The target is transcription factor Adf-1 from Eumeta variegata: MTDDLIELVRQRKVIYDSKCKDYKDHFMRNAAWEEIAEILEQPVNKCKDDWAKLRNAFASALKRRRNKKSGQAAAALVPWKYEESLSFLLPYMECRSTKQM

The starting binder is an antibody Fv: VH: QVQLVQSGGGVVQPRRSLRLSCAASGFTSSNGQMHWVRQAPGKGLEWVAVIGPSPSTTYYADSVKGRFTVSRDNSKNTLYLQMNSLRAEDTSVYYCARGEPFPLPPYGFIEVMATWGQGTLVTVSS VL: QPVLTQPPSASGSPGQRVTISCSGSSSNIGGTYVNWYQQLPGTAPKLLIYSNNKRPSGVPDRFSGSKSGTSASLAISGLQSEDEAVYYCAASKKKRALVWVFGGGTKLTVL

Predicted starting complex, target first:
């Protein structure tokens, strides 16, 4: 279920790619979510809410990874379960970072 | 050019194990889904397993669940299939296939098994 | 065995049009996208149609696909001897977006 949601979102750039032509188009984004919900046989709002939780958890996981050199013992960090599966989001969460050069 | 080169096939006895490899080369895009698909002699294609692009996610056909394990090493661009407790019915040509992004306007893309390896024969025979 | 049902064989003469059907269910074709593969003897499958009706680059426009309800169809117009092959439909499963199923394949003979 969670892995299936992640994959379906990954394939629908309009949901997460700010460079996508229709990114700000509420109709296109809603149509994408309705398709995901139909495929998963889940309510649209549940799919959106589950995705929001995943995005927030991923942002927290990235922050923890950045902060490990600021005082935490390296052995205490375990990658969050979905961190690799959500790595396709990295370009869209770091778009102002110079490390993307 | 882009290609998937397979190795590791052969003849084995029932209840034994075998590991298949599938090496990817020539691809310029990031990792996609990788699949195993098999074809018994004279029969059709049967989907076997998938591993996601960031190798945390796997699914298996019911016919191989608990016996086969798919894995990948992204640093070597290589896909593996560990086949345990082999049965005569597992005799097949095994193909690896890489998911490629194809346009799906207006939303994004769909990932499609578009690049296939040459196939490797596994024969399970007493 | 195959989750998607295809006729085991089809035939046509050069220049004619042939259709190959693929029957599934609401848990696959009915709610997902259908791909078609061509397999020539002794070779790996080749992608022919993706997303129900779209052709990848290099596939002639005489190949077309369609989907209606829980069924899909591949049409080949202007048959040529090189079209003699086995054709497979494939679809992903609802709720399991990474899981695929294949049809049993249709052997096309060009008379």
């Amino acid at each position: 279920m969670t892995d299936d949601l992640i994959e379906l979102v990954r394939q629908r750039k309009v949901i997460y790619d700010s460079k996508c032509k229709d990114y700000k188009d509420h109709f296109m984004r809603n149509a994408a979510w309705e398709e995901i919900a139909e495929i998963l046989e889940q309510p649209v709002n549940k799919c959106k809410d589950d995705w929001a939780k995943l995005r927030n958890a991923f942002a927290s996981a990235l922050k923890r990874r950045r902060n490990k050199k600021s005082g935490q013992a390296a052995a205490a960090l375990v990658p969050w379960k979905y961190e690799e599966s959500l790595s396709f989001l990295l370009p869209y969460m770091e778009c102002r970072s110079t490390k993307q050069m | 050019q882009v290609q998937l080169v397979q190795s590791g096939g052969g003849v084995v006895q029932p209840r034994r194990s075998l590991r298949l490899s599938c090496a990817a080369s020539g691809f310029t895009s990031s990792n996609g889904q990788m699949h195993w698909v098999r074809q018994a002699p004279g029969k059709g294609l049967e989907w076997v397993a998938v591993i996601g692009p960031s190798p945390s996610t796997t699914y298996y056909a019911d016919s191989v669940k608990g016996r086969f394990t798919v894995s990948r090493d992204n640093s070597k661009n290589t896909l593996y299939l560990q086949m345990n407790s082999l049965r005569a019915e597992d005799t097949s040509v095994y193909y690896c296939a890489r998911g490629e992004p194809f346009p799906l306007p207006p939303y994004g893309f769909i990932e499609v098994m578009a690049t296939w390896g040459q196939g490797t024969l596994v024969t399970v025979s007493s | 065995q195959p989750v998607l049902t295809q006729p085991p064989s089809a035939s046509g003469s050069p220049g004619q049009r042939v259709t190959i059907s693929c029957s599934g269910s609401s848990s696959n074709i009915g709610g997902t996208y259908v791909n078609w593969y061509q397999q020539l003897p002794g070779t790996a499958p080749k992608l022919l149609i993706y997303s129900n009706n779209k052709r990848p680059s290099g596939v002639p426009d005489r190949f077309s696909g369609s989907k209606s309800g829980t069924s899909a169809s591949l049409a080949i117009s202007g048959l040529q001897s090189e079209d003699e092959a086995v054709y497979y439909c494939a679809a992903s499963k609802k709720k399991r977006a990474l899981v695929w199923v294949f049809g049993g394949g249709t052997k096309l003979t060009v008379l």

The site is mostly helical and rich in acidic residues, including Asp3, Asp4, Glu7, Glu35, Glu38, Glu41 and Glu84. It also offers a basic stretch around Arg10 and nonpolar surface at Leu8, Val14, Ala31, Ala32 and Ile39. Binder residues carry H: or L: for the heavy or light chain, target residues have no prefix, and numbering runs sequentially along each chain.

Every structure and outcome here comes from computation, not from measurement. Each mutant is made from the best design so far, called the incumbent, and compared with it.

H:Glu111 in CDR-H3 forms a salt bridge with Arg10 and a backbone hydrogen bond to Gln11, but lies near the like-charged Glu7. With H:E111F, would the binder hold the target more firmly?

Result: No, the predicted hold is far weaker. The mutant has no reliable pose. Losing the salt bridge and crowding a ring among charged groups probably outweighs any relief from repulsion.

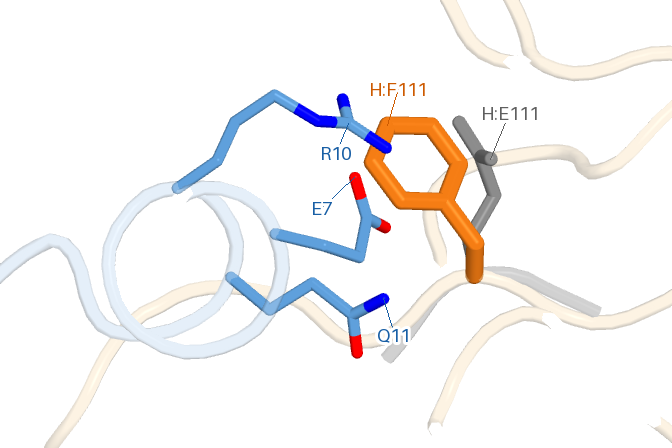
H:E111F is laid onto the earlier design's pose near Glu7, Arg10 and Gln11, with the old side chain gray, the new one orange and target residues blue. These views use one predicted model apiece and draw its polar contacts as dashes; the text follows the consensus of the predictions, so the two can differ.

H:Ile110, also in CDR-H3, only grazes Gln11. What happens to predicted affinity with H:I110R?

Result: Predicted affinity falls, and the binder cannot be placed with confidence. So slight a contact does not explain the loss, though isoleucine may help support the loop.

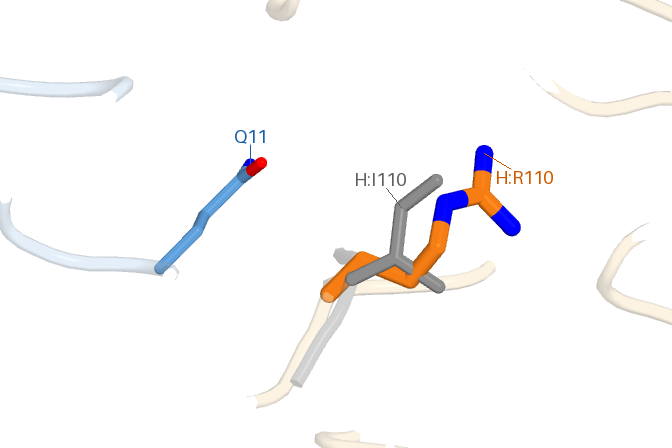
H:I110R is shown beside Gln11.

L:Leu98 in CDR-L3 rests against Glu7. How does L:L98R look for binding?

Result: Very poor; predicted binding deteriorates sharply. No dependable pose emerges. Although arginine complements the nearby acids in charge, this spot may need leucine's more compact, nonpolar shape.

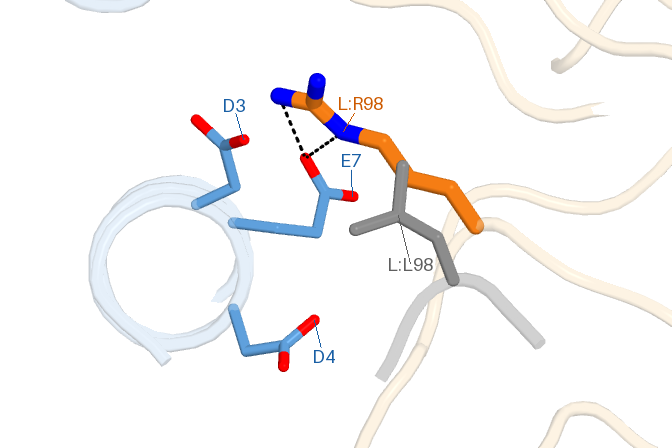
L:L98R appears with Asp3, Asp4 and Glu7.

H:Ser56 in CDR-H2 brushes Lys81 and Ser85, while H:Pro106 in CDR-H3 lies against Met28. Would you keep or drop a mutant combining H:S56N and H:P106N?

Result: Drop it; modelled binding suffers badly, and the pose is uncertain. Replacing proline could loosen the loop and remove a nonpolar contact, but the effects of the two changes cannot be separated.

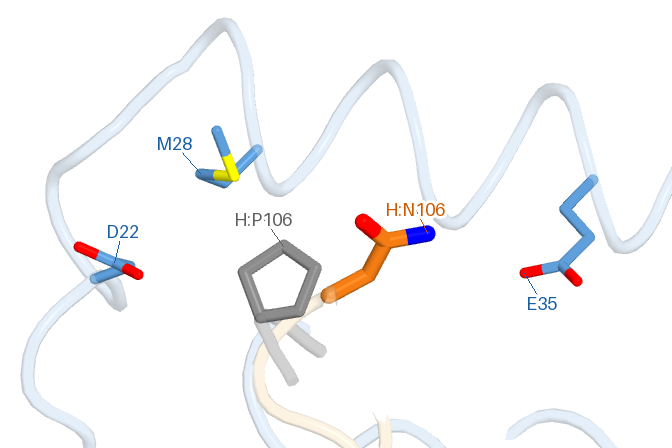
H:P106N is shown with Asp22, Met28 and Glu35.

H:Ser54 in CDR-H2 sits against Glu84 and Ser85. Would H:S54D give a firmer grip?

Result: No, the computed grip is weaker. There is no trustworthy pose to inspect, but repulsion between the new aspartate and Glu84 is a plausible cause.

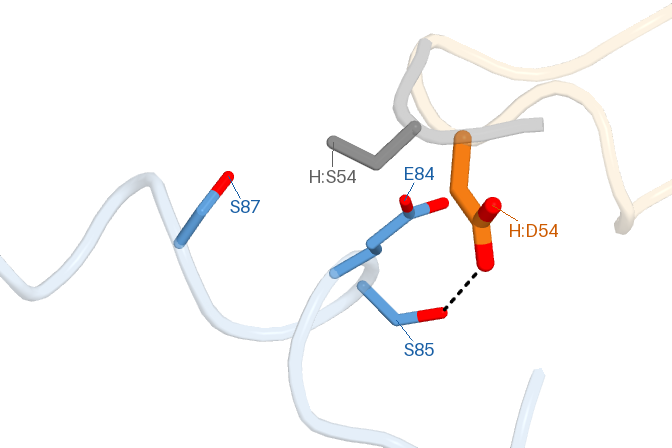
H:S54D appears with Glu84, Ser85 and Ser87.

L:Arg96 in CDR-L3 makes only glancing contact with Asp4. How does predicted affinity respond to L:R96G?

Result: Predicted affinity falls steeply, and the binding arrangement is unresolved. Direct contact explains little here. Glycine may make the loop too flexible, and it removes a positive charge near an acidic surface.

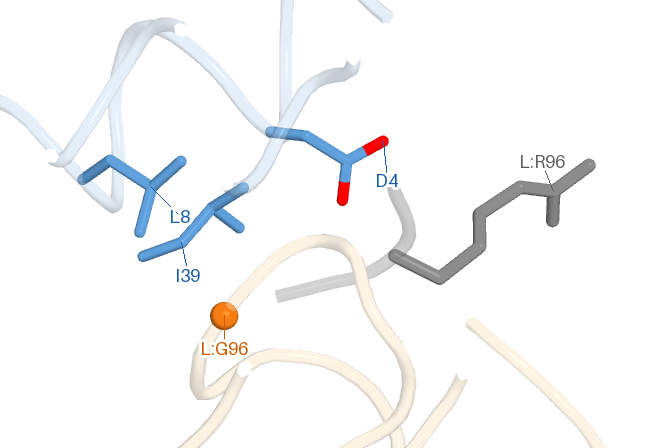
L:R96G is laid onto the earlier design's pose near Asp4, Leu8 and Ile39.

H:Gln33 in CDR-H1 hydrogen-bonds to Glu7, and H:Thr57 in CDR-H2 touches and hydrogen-bonds to Asp3. How do H:Q33E and H:T57S look together?

Result: Very poor; binding is expected to be much weaker. The mutant finds no convincing placement. A glutamate facing Glu7 would probably be repelled, although the loss of threonine's methyl group could also contribute.

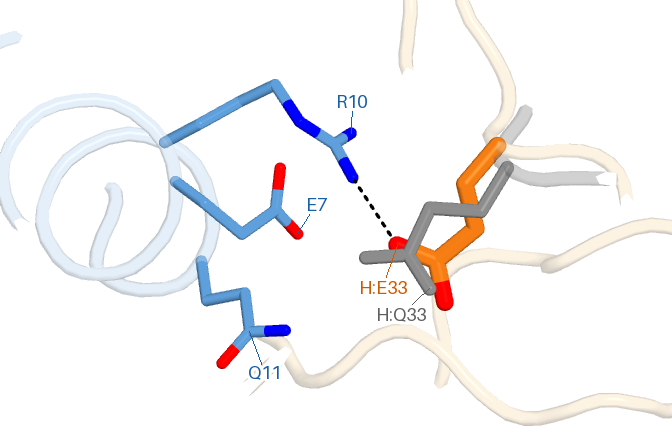
H:Q33E is shown with Glu7, Arg10 and Gln11.

L:Lys95 in CDR-L3 shares a backbone hydrogen bond with Ile39, lies against Leu40 and Glu41, and forms a salt bridge with Glu41. Would you keep or drop L:K95R?

Result: Keep it; predicted binding improves, and this mutant replaces the starting design as the incumbent. Arginine retains the Ile39 bond and the packing against Glu41, and hydrogen-bonds to the backbone of Leu40, though the salt bridge and Leu40 packing disappear. Elsewhere, H:Tyr107 trades packing at Val14 for Glu35, and H:Thr57 loses its bond to Asp3. Arginine's broader set of hydrogen-bond donors may suit this helix end while preserving the positive charge.

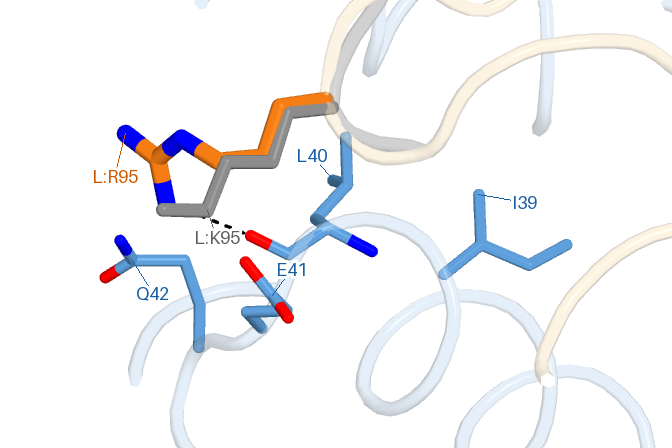
L:K95R appears with Ile39, Leu40, Glu41 and Gln42.

H:Phe109 in CDR-H3 lies across Arg10, Gln11 and Lys13, and its backbone hydrogen-bonds to that of Gln11. Would H:F109Y make the binder hold on more firmly?

Result: No, it is predicted to hold less firmly. Tyrosine keeps the Gln11 and Lys13 contacts, but packing against Arg10 gives way to hydrogen bonds with that residue's side chain and backbone. L:Arg95 also meets Met1. The new bonds may not repay the lost packing and the cost of taking a hydroxyl out of water.

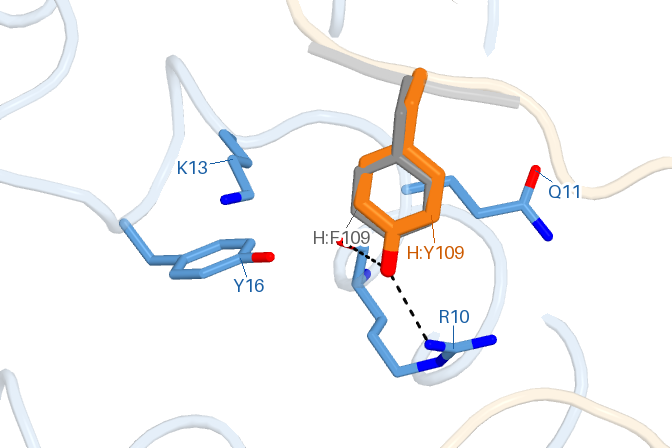
H:F109Y is shown with Arg10, Gln11, Lys13 and Tyr16.

H:Glu111 still pairs with Arg10, bonds through its backbone to Gln11 and sits close to Glu7. What does H:E111T do to predicted affinity?

Result: Predicted affinity falls. Threonine hydrogen-bonds to Glu7 and Arg10, but the salt bridge and Gln11 bond are gone. H:Pro53 shifts from Arg10 to Glu84 and Ser85, where H:Ser54 loses its packing, and H:Asn31 gains a bond to Glu84. Since phenylalanine also loses here, the negative charge facing Arg10 probably matters.

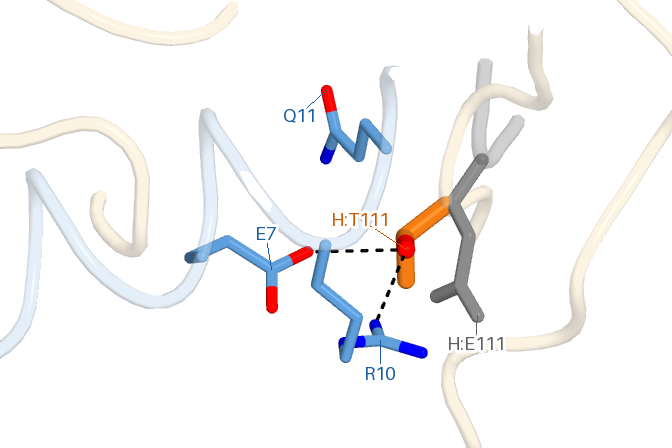
H:E111T appears with Glu7, Arg10 and Gln11.

H:Tyr107 in CDR-H3 nestles among Arg12, Ala31, Ala32 and Glu35, with main-chain hydrogen bonds to Lys13 and Val14. How does H:Y107F look for binding?

Result: Promising; computed binding improves, and the mutant becomes the incumbent. Phenylalanine preserves those contacts and adds packing against Val14, while L:Lys94 loses a bond to the backbone of Glu38. This partly nonpolar patch seems to prefer a ring without a hydroxyl.

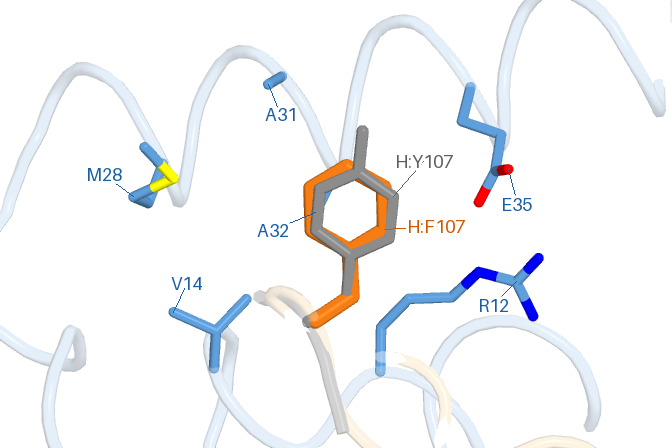
H:Y107F is shown among Arg12, Val14, Met28, Ala31, Ala32 and Glu35.

H:Pro55 in CDR-H2 leans on Glu84, while L:Thr32 in CDR-L1 has no consistent contact with the target. Would you keep or drop H:P55V combined with L:T32D?

Result: Drop it; predicted binding suffers greatly, and no clear pose remains. Valine might alter its loop, or aspartate might add unwelcome charge near an acidic site. This mutant alone cannot distinguish the two.

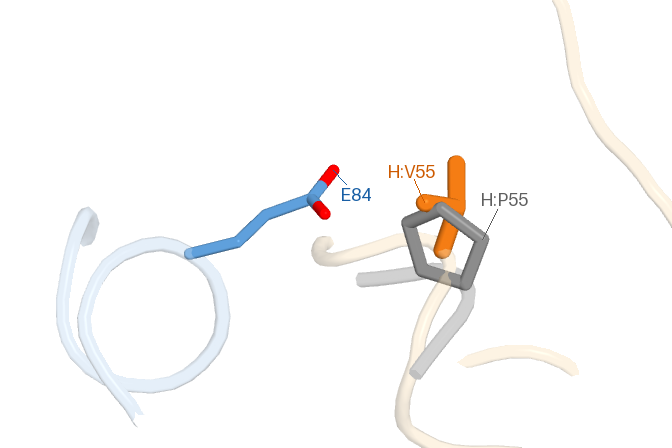
H:P55V is shown beside Glu84.

In the incumbent, L:Arg95 touches Met1 and Glu41 and keeps its backbone bond with Ile39. Would L:R95W tighten the hold?

Result: No, the modelled hold is far looser. The complex is too uncertain to reveal new contacts. Lysine and arginine both do better here, suggesting that a flexible, positive side chain suits the area around Glu41 more than a bulky neutral ring does.

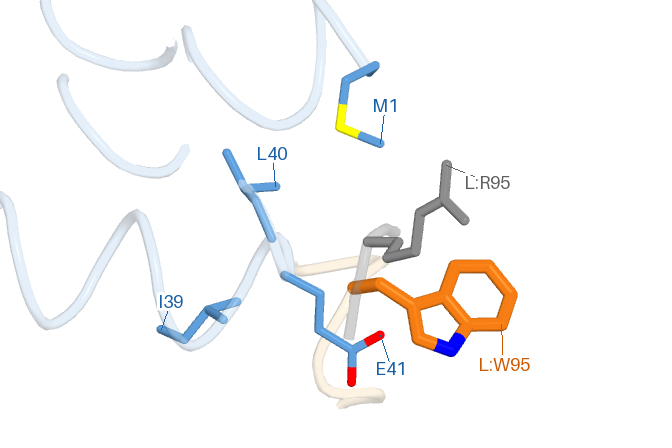
L:R95W appears with Met1, Ile39, Leu40 and Glu41.

H:Pro55 still rests against Glu84. What happens to predicted affinity with H:P55V alone?

Result: Predicted affinity holds about steady, and the incumbent stays. The valine backbone hydrogen-bonds to Glu84, as does H:Ser54, while H:Gln33 loses packing against Glu7. Proline appears dispensable, which points to L:T32D, alone or in combination, as the source of the earlier pair's loss.

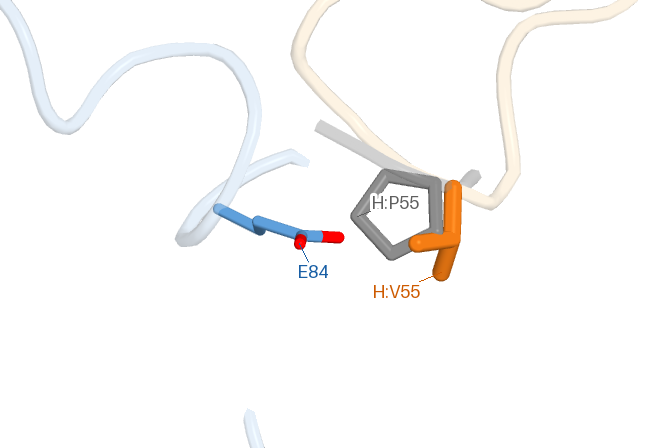
The single change H:P55V is shown with Glu84.

L:Ala97 in CDR-L3 touches Asp4 and Leu8 and bonds through its backbone to Asp4, while H:Pro55 contacts Glu84. How do H:P55K and L:A97Y look together?

Result: Promising; predicted binding improves, and both changes enter the incumbent. Tyrosine keeps alanine's contacts, extends to Glu7 and Ile39, and hydrogen-bonds to Gln11. Lysine bonds to Glu84 through its backbone. H:Ser54 also gains a bond to Glu84, H:Leu104 meets Arg12, and the L:Leu98 backbone bonds to Asp4. Tyrosine plausibly fills unused space, although this pair alone cannot assign the credit.

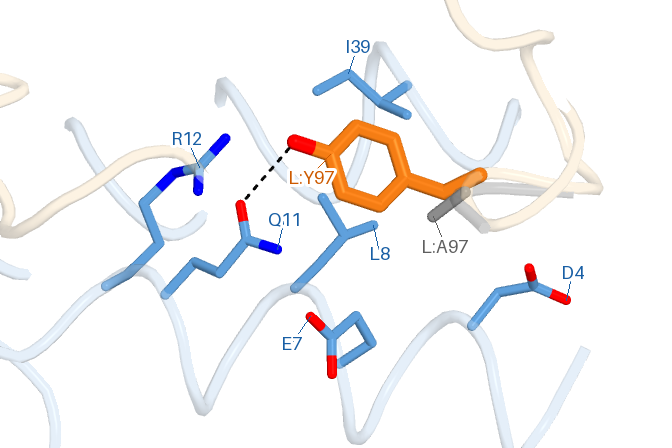
L:A97Y appears among Asp4, Glu7, Leu8, Gln11, Arg12 and Ile39.

H:Tyr59 in CDR-H2 touches and hydrogen-bonds to Asp4. Would you keep or drop H:Y59H?

Result: Either way; computed binding hardly shifts, so the incumbent retains tyrosine. Histidine bonds to Asp3 instead, and L:Leu98 gains contact there. H:Ser54 and H:Thr57 lose their bonds to Ser85, and H:Glu111 loses its bond to Gln11. Either polar ring seems able to find an acidic partner.

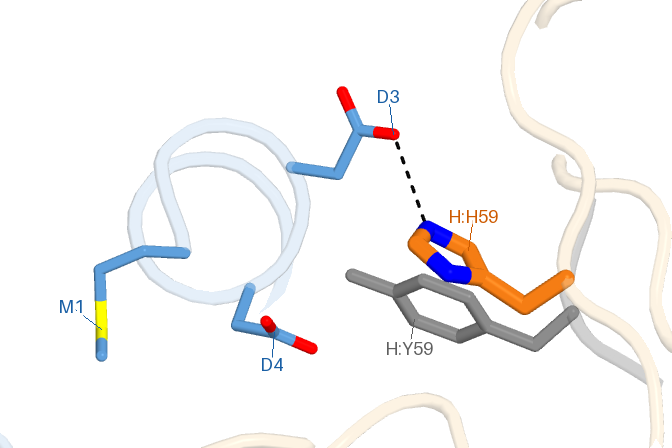
H:Y59H is shown with Met1, Asp3 and Asp4.

H:Lys55 hydrogen-bonds to Glu84 through its backbone. With H:K55V, would the binder hold on more firmly?

Result: No, it is predicted to hold about as firmly as before, and lysine stays. Valine makes the same backbone bond, while H:Thr57 loses its bond to Ser85. Lysine's charge thus seems to add little, and L:A97Y probably accounts for the gain when the two arrive together.

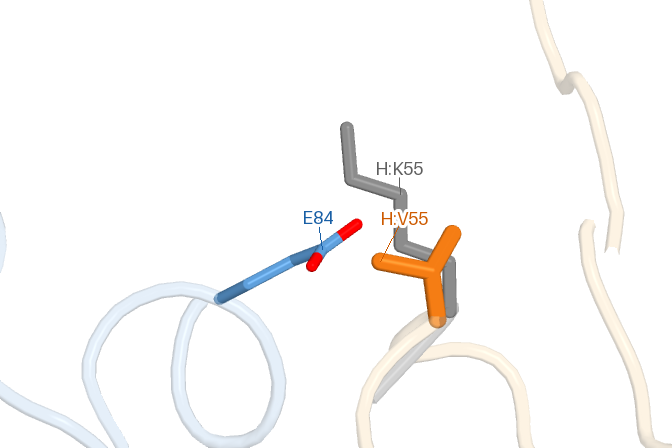
H:K55V appears beside Glu84.

The best design overall carries L:K95R, H:Y107F, H:P55K and L:A97Y. It is predicted to bind far better than the start, and its interface is modelled with confidence.

Its sequence is: VH: QVQLVQSGGGVVQPRRSLRLSCAASGFTSSNGQMHWVRQAPGKGLEWVAVIGPSKSTTYYADSVKGRFTVSRDNSKNTLYLQMNSLRAEDTSVYYCARGEPFPLPPFGFIEVMATWGQGTLVTVSS VL: QPVLTQPPSASGSPGQRVTISCSGSSSNIGGTYVNWYQQLPGTAPKLLIYSNNKRPSGVPDRFSGSKSGTSASLAISGLQSEDEAVYYCAASKKRRYLVWVFGGGTKLTVL

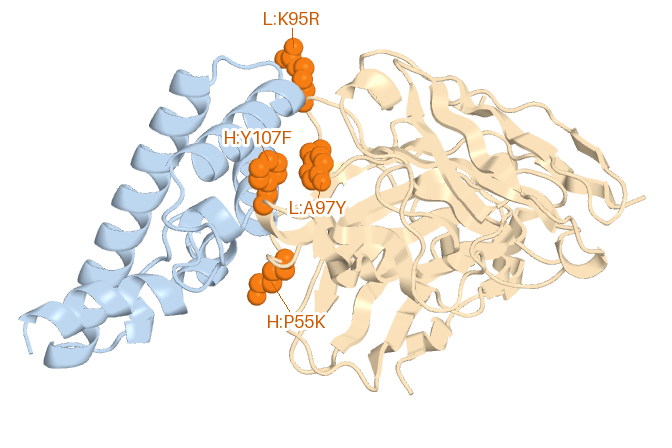
The whole final complex shows the target in pale blue and the binder in pale orange, with side chains that differ from the start as orange spheres.

What does this target want from a binder? The predictions favor an interface carried by CDR-H3 and CDR-L3. In CDR-H3, they prefer phenylalanine to tyrosine both at H:107, against Val14, Ala31 and Ala32, and at H:109, across Arg10, Gln11 and Lys13. Glutamate at H:111 supplies a partner for Arg10. In CDR-L3, they favor arginine at L:95 near Glu41 and a tyrosine at L:97 that reaches Gln11 and Ile39, with L:Arg96 and L:Leu98 retained. CDR-H2 allows some freedom, accepting proline, valine or lysine at H:55 and tyrosine or histidine at H:59.

The predictions disfavor an added acid at H:54, and possibly at H:33 and L:32, where the evidence comes from paired changes. They also disfavor replacing the charged residues at H:111 and L:95 with aromatic rings. Positive charge is no general remedy for this acidic site, since arginine loses at both H:110 and L:98. Even residues with little direct contact, such as H:Ile110 and L:Arg96, can be costly to replace, perhaps because they hold the binding loops in shape.